Nanobody design against Spo0E like sporulation regulatory protein

Target, Spo0E like sporulation regulatory protein: MSSLSIVNKTQEIYPSSLEKIEKKRKQLFHTAKTYGIYAPETLRCSRELDLLIVEFQEKCLSVQIDS

Starting nanobody, numbered sequentially: QVQLVESGGGSVQAGGSLRLSCAASGVTFSIQVMGWFRQAPGKQREFVAAILTRLDEPYYADSVKGRFTITRDNAKNTMYLQMDSLKPEDTAVYYCNAVRITPSGEPYDYWGQGTQVTVSS

Modelled complex:
């Protein structure tokens, strides 16, 4: 995989992943205000956000490790 | 899997301040909520304050809003409850709570041993 291919792939993944994370953060904030912090809906949303963050962190680490 | 240890409880006169700490250890990265509950003699355990770890966003019961402040030190996995303008009605055992969600979506509650707060008039 060329260096240009690696950079282009990372740029495409990073913006999409960050966009998903930000949308989920807004959803979590709204859900917590609507249903309460301990509600099943809020906890599920918080877990979904956590999974998106972990996925993003693993993508970033994978790019760095391949050096 | 998660251990919670409270500290900082004690006795104080009305109008005084106390700061509670809750240190979390074990599998802490999957903790979604950390919070404080309290139980006065002869009463049910009630919510005081909590924080969503992913937003670092605090939430308070109406009875403590404006007087209590919850914060978290992400580097130390430690949560704090600053209690100002204490009233005798705040007298209770204060319990730290954490909610962990497994990858399969199962929630698990963890509780500390409790720390006594006594506010005399």
């Amino acid at each position: 995989m060329s260096s240009l291919s690696i950079v282009n792939k990372t740029q495409e993944i990073y913006p999409s992943s960050l966009e998903k994370i930000e949308k989920k953060r807004k959803q979590l904030f709204h859900t917590a205000k609507t249903y309460g912090i301990y509600a099943p809906e809020t906890l599920r949303c918080s877990r979904e956000l956590d999974l998106l963050i972990v996925e993003f962190q693993e993508k970033c680490l994978s790019v760095q490790i391949d050096s | 899997q998660v251990q919670l240890v409270e500290s900082g409880g004690g006795s104080v006169q009305a109008g005084g301040s106390l700061r509670l700490s809750c240190a979390a250890s074990g599998v802490t990265f999957s903790i979604q909520v950390m919070g404080w509950f309290r139980q006065a003699p002869g009463k049910q355990r009630e919510f005081v304050a909590a924080i969503l770890t992913r937003l670092d966003e605090p939430y308070y019961a109406d009875s403590v809003k404006g007087r209590f402040t919850i914060t978290r030190d992400n580097a130390k996995n430690t949560m704090y409850l600053q209690m100002d303008s204490l009233k005798p009605e705040d007298t209770a055992v204060y319990y730290c709570n954490a909610v962990r969600i497994t990858p399969s979506g199962e929630p698990y509650d963890y509780w500390g041993q409790g720390t006594q707060v006594t506010v005399s008039s």

All structures and binding outcomes here are computational predictions, not measurements.

1. F29N+Y59H altered the nanobody's CDR1 and CDR2. Its Phe29 had grazed target Asp50, while Tyr59 rested against target Ala32 and Ile37. The design ranked lower than the start and could not be placed reliably. Histidine may cover that nonpolar patch less well, though either change could be responsible.

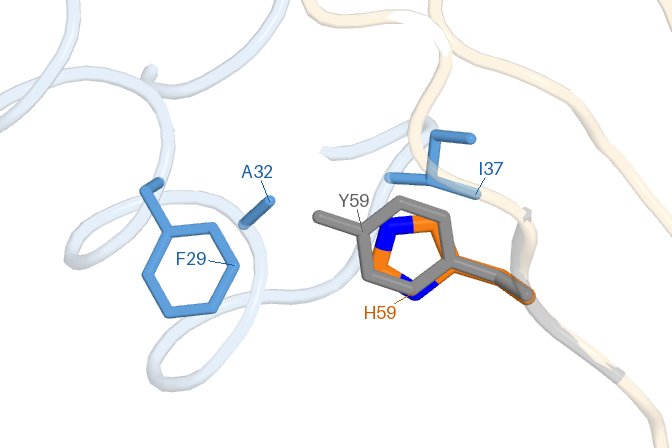
Y59H overlaid on the earlier pose, with the old side chain gray, the new one orange and target Phe29, Ala32 and Ile37 blue. Throughout, dashed lines are the polar contacts of just the one model drawn; only those that persist from model to model count as bonds in the text.

2. F29Y+Q32R+G105P replaced Gln32, which hydrogen-bonded to target Ser46, along with Phe29 and Gly105, which brushed target Asp50 and Arg47 respectively. The predicted effect was negative, and the binding mode uncertain. Arginine may be too long for the site beside Ser46, and proline could have constrained CDR3.

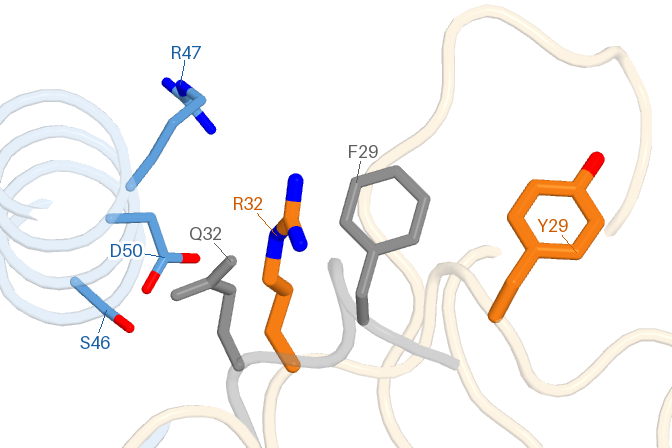
Q32R and F29Y with target Ser46, Arg47 and Asp50.

3. T102G+D109H changed CDR3, where Thr102 made a backbone hydrogen bond to target Arg47 and Asp109 had no consistent partner. The pair was predicted to strengthen binding and became the current lead. Gly102 only skimmed Arg47, but His109 now lay against target Tyr38. Ring contact there plausibly outweighed the lost bond, although glycine's flexibility may also have helped.

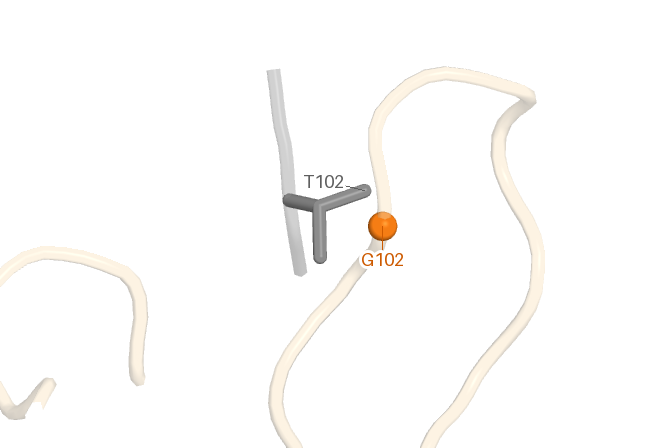
T102G, with no target residue near enough to draw.

4. In V33T+G35T+L55D, the outgoing Val33 had contacted target Ile37 and Tyr38, Gly35 had just reached Tyr38, and Leu55 had leaned on target Arg25, Leu28 and Phe29. This design ranked far below the current lead, with no dependable placement. Burying aspartate against leucine and phenylalanine was probably costly, and the threonines added polarity near Tyr38.

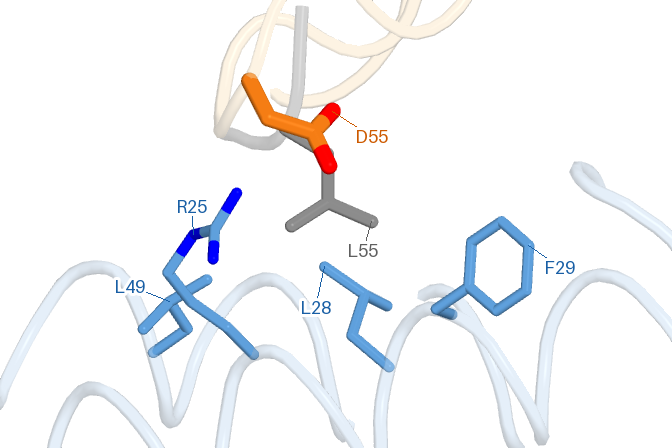
L55D overlaid on the earlier pose, with target Arg25, Leu28, Phe29 and Leu49.

5. L55I+I101V exchanged aliphatic residues: Leu55, against target Arg25, Leu28 and Phe29, and Ile101, against target Leu43 and Arg47. The predicted effect was positive, and both changes entered the current lead. Each new residue kept the same partners, so the contacts did not explain the gain. A subtly better fit is possible.

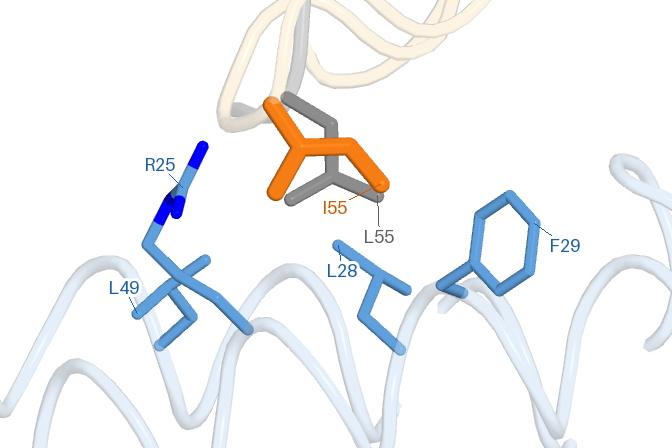
L55I with target Arg25, Leu28, Phe29 and Leu49.

6. Next came A50L+Y59F+G102E. Ala50 had sat against target Tyr38, Tyr59 against target Ala32, Lys33 and Ile37, and Gly102 at the fringe of target Arg47. Binding was predicted to weaken sharply, and no trustworthy complex emerged. Leucine may have crowded Tyr38, or glutamate may have disfavored a loop shape that glycine allowed.

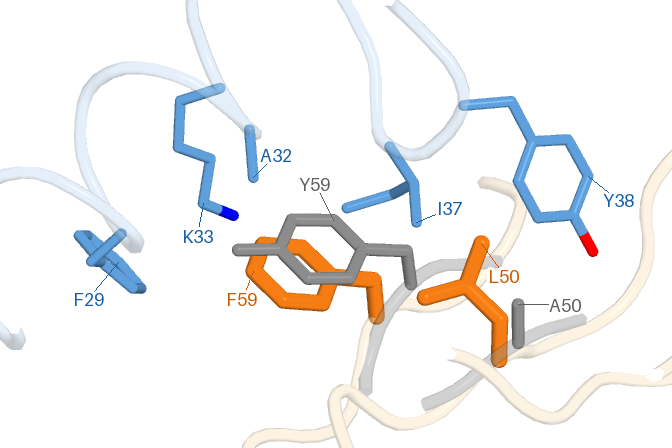
Y59F and A50L with target Ala32, Lys33, Ile37 and Tyr38.

7. F29L+A50S revisited the nanobody's Phe29, marginally touching target Asp50, and Ala50, beside target Tyr38. It ranked lower, although both replacements retained those contacts. The cause was unclear: a hydroxyl may suit the Tyr38 site poorly, or Phe29 may support CDR1 from within.

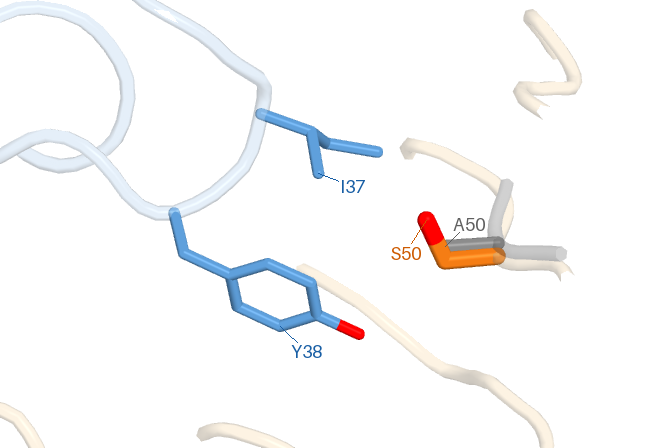
A50S with target Ile37 and Tyr38.

8. I55V+Y59W shrank the residue facing target Arg25, Leu28 and Phe29 and enlarged the one covering target Ala32, Lys33 and Ile37. The changes were predicted to weaken binding. Trp59 found no new partners and Val55 no longer reached Leu28. That lost nonpolar contact may have mattered more than a new hydrogen bond from nanobody Gln32 to target Asp50.

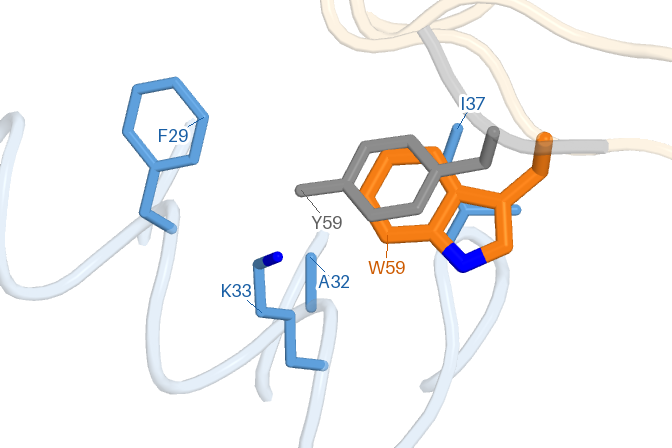
Y59W with target Phe29, Ala32, Lys33 and Ile37.

9. V33A+G102H+P103I replaced Val33, against target Ile37 and Tyr38, and the CDR3 residues Gly102 and Pro103, both skirting target Arg47. The predicted effect was strongly negative. His102 and Ile103 stayed peripheral and nanobody Pro107 met target Leu43, but Ala33 lost Tyr38. Alanine was probably too short, and the loop may also have missed its glycine and proline.

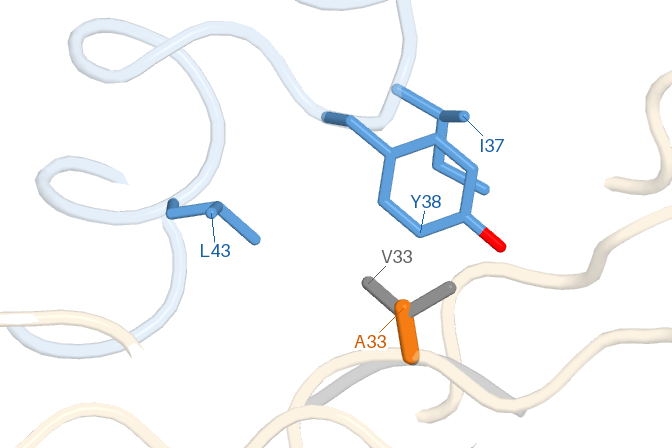
V33A with target Ile37, Tyr38 and Leu43.

10. R54K+I55F+P103R involved Arg54, which lay along target Leu49 and formed a salt bridge with Asp50; Ile55, on the target's Arg25, Leu28 and Phe29; and Pro103, near target Arg47. The design ranked much lower. Lys54 kept the bridge but lost Leu49, Phe55 kept its partners, and Arg103 made no lasting contact. Nanobody Asn97 gained a hydrogen bond to target Tyr38, while Leu52 left target Thr42. Charge alone seemed insufficient at 54, though phenylalanine's bulk could also have shifted CDR2.

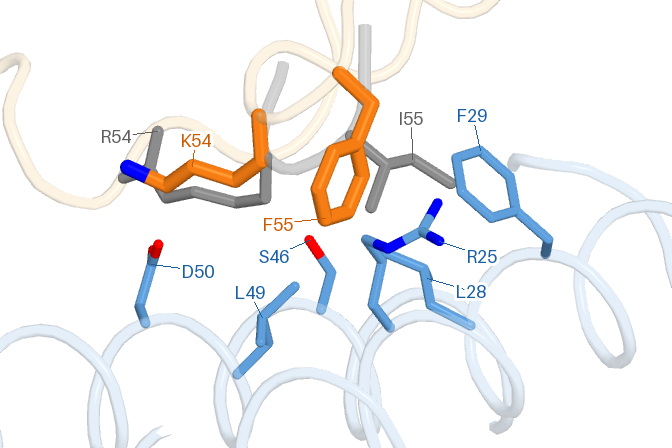
R54K and I55F with target Arg25, Leu28, Phe29, Leu49 and Asp50.

11. With G35A+L52E, the changes fell on Gly35, at the edge of target Tyr38, and Leu52, nestled among target Leu28, Ile37 and Thr42. A large loss of binding was predicted, and the orientation was unresolved. Glutamate would put an unpaired charge in a largely hydrophobic site, while position 35 may have no room for a side chain.

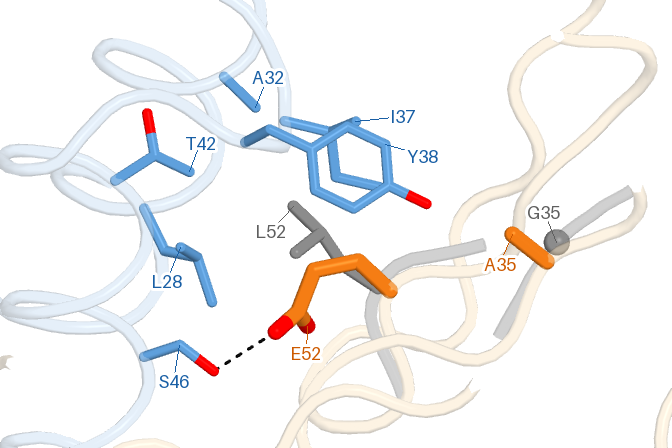
L52E and G35A with target Leu28, Ile37, Tyr38 and Thr42.

12. V33G+P103W removed the side chain contacting target Ile37 and Tyr38 and replaced the proline bordering target Arg47. It ranked far lower and lacked a convincing docked arrangement. Glycine likely left a gap, as alanine may have in design 9, but both designs also sacrificed Pro103.

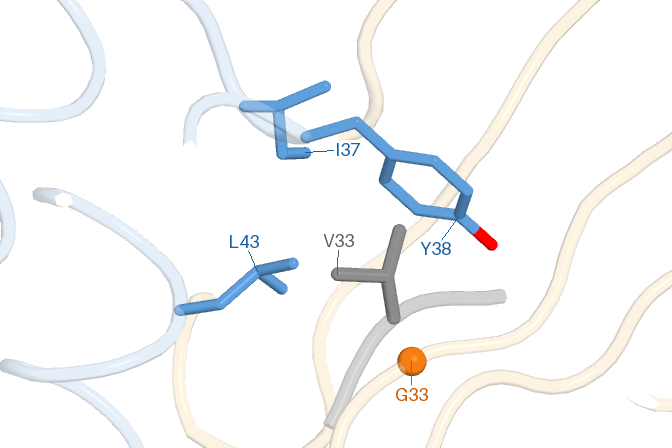
V33G with target Ile37, Tyr38 and Leu43.

13. Q32D+P107L altered Gln32, the hydrogen-bond partner of target Ser46, and Pro107, lightly touching target Leu43. The predicted effect was markedly negative, with no reliable structure for the complex. Aspartate could have been repelled by nearby target Asp50, and losing proline may have loosened CDR3.

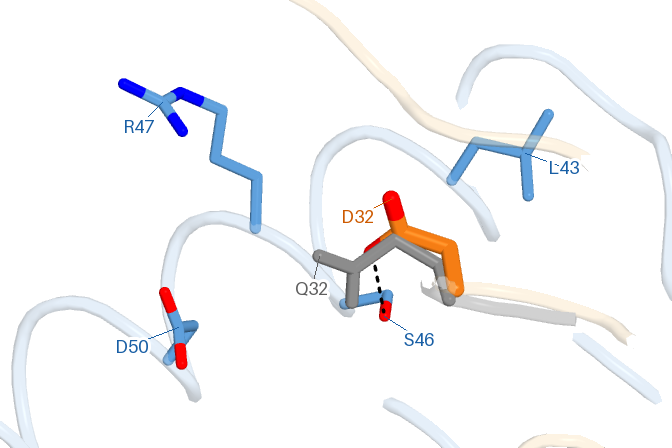
Q32D with target Leu43, Ser46, Arg47 and Asp50.

14. F29V+R54H+Y59D changed Phe29, close to target Asp50; Arg54, engaging target Leu49 and Asp50; and Tyr59, spanning target Ala32, Lys33 and Ile37. This ranked lower than the current lead. Val29 lost contact and Asp59 retained only Ile37. His54 touched target Leu49 and Ile53 and hydrogen-bonded to Asp50 and, through the backbone, Arg25. Nanobody Ser30, Glu57 and Asn97 gained polar links to target Asp50, Lys33 and Tyr38, respectively. Apparently these could not make up for losses that included the aromatic cover and arginine's salt bridge.

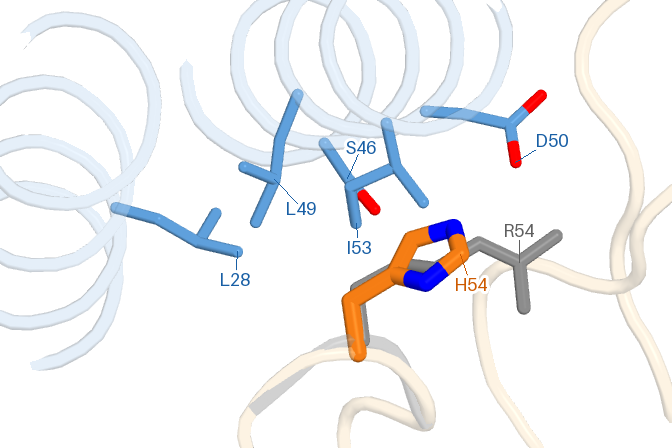
R54H with target Leu49, Asp50 and Ile53.

15. Q32N+V33I+Y59F made conservative substitutions at Gln32, bonded to target Ser46; Val33, against target Ile37 and Tyr38; and Tyr59, over target Ala32, Lys33 and Ile37. They were predicted to strengthen binding, giving a new current lead. Asn32 hydrogen-bonded to both Ser46 and target Asp50, while Ile33 and Phe59 kept their partners. Nanobody Pro107 settled against target Leu43, as Ala50, Leu52 and Val99 lost target Tyr38, Thr42 and Leu43, respectively. The added bond and fuller nonpolar packing may both have contributed. Y59F's presence here suggested that design 6 had suffered from its other changes.

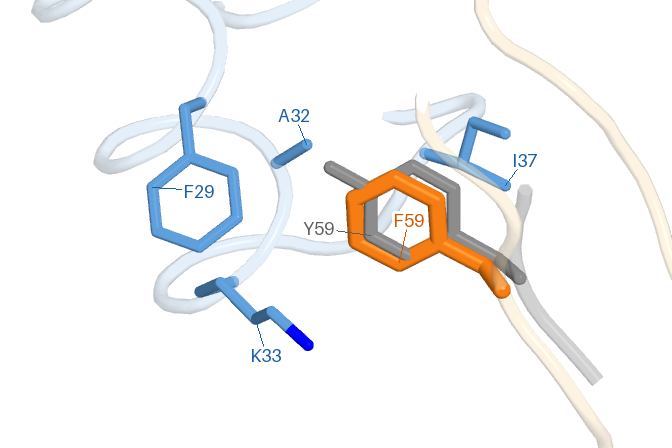
Y59F with target Phe29, Ala32, Lys33 and Ile37.

16. L52M+I55W+V101M lengthened or enlarged Leu52, beside target Leu28 and Ile37; Ile55, against target Arg25, Leu28 and Phe29; and Val101, on target Leu43. The design ranked far lower. Met52 added target Phe29, Met101 reached target Arg47, and nanobody Ala50 met target Ile37 and Tyr38. However, Trp55 traded Leu28 for target Leu49 and Ile53, and nanobody Arg54 shifted onto Ile53, losing Leu49 and its backbone bond to Arg25. The extra bulk probably displaced CDR2.

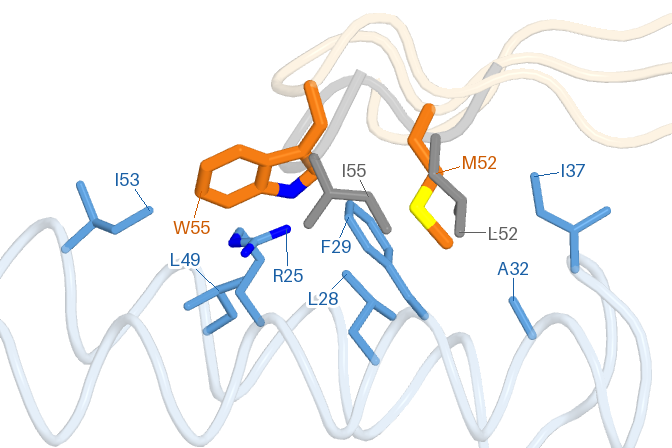
I55W and L52M with target Arg25, Leu28, Phe29, Ile37, Leu49 and Ile53.

Design 15 was the best overall, ranking far above the start with a confidently predicted interface. It carried Q32N+V33I+L55I+Y59F+I101V+T102G+D109H.

Final nanobody: QVQLVESGGGSVQAGGSLRLSCAASGVTFSINIMGWFRQAPGKQREFVAAILTRIDEPFYADSVKGRFTITRDNAKNTMYLQMDSLKPEDTAVYYCNAVRVGPSGEPYHYWGQGTQVTVSS

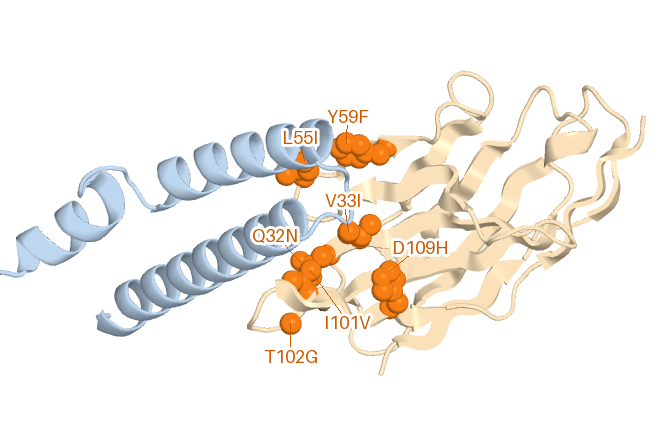
The final complex, target pale blue and nanobody pale orange, with changed side chains as orange spheres.

Since changes always came in groups, individual preferences remain inferences. The predictions favor nonpolar and aromatic cover for the target's Ile37–Tyr38 loop, supplied by nanobody Ile33, Phe37, Phe47, Phe59, Val99 and His109. They favor medium-sized aliphatic residues, Leu52 and Ile55, against the helix bearing target Leu28, and compact Val101 and Pro107 against target Leu43. At the polar edge, they favor a short neutral amide at 32 for target Ser46 and Asp50, and arginine at 54 to pair with Asp50 while contacting Leu49.

The predictions disfavor acidic residues at nanobody positions 32, 52, 55 and 59, smaller or polar residues at 33, and large rings at 55. They also support retaining the nanobody's Phe29, Gly35, Ala50, Gly102 and Pro103, which made little direct contact but may preserve the binding surface's shape.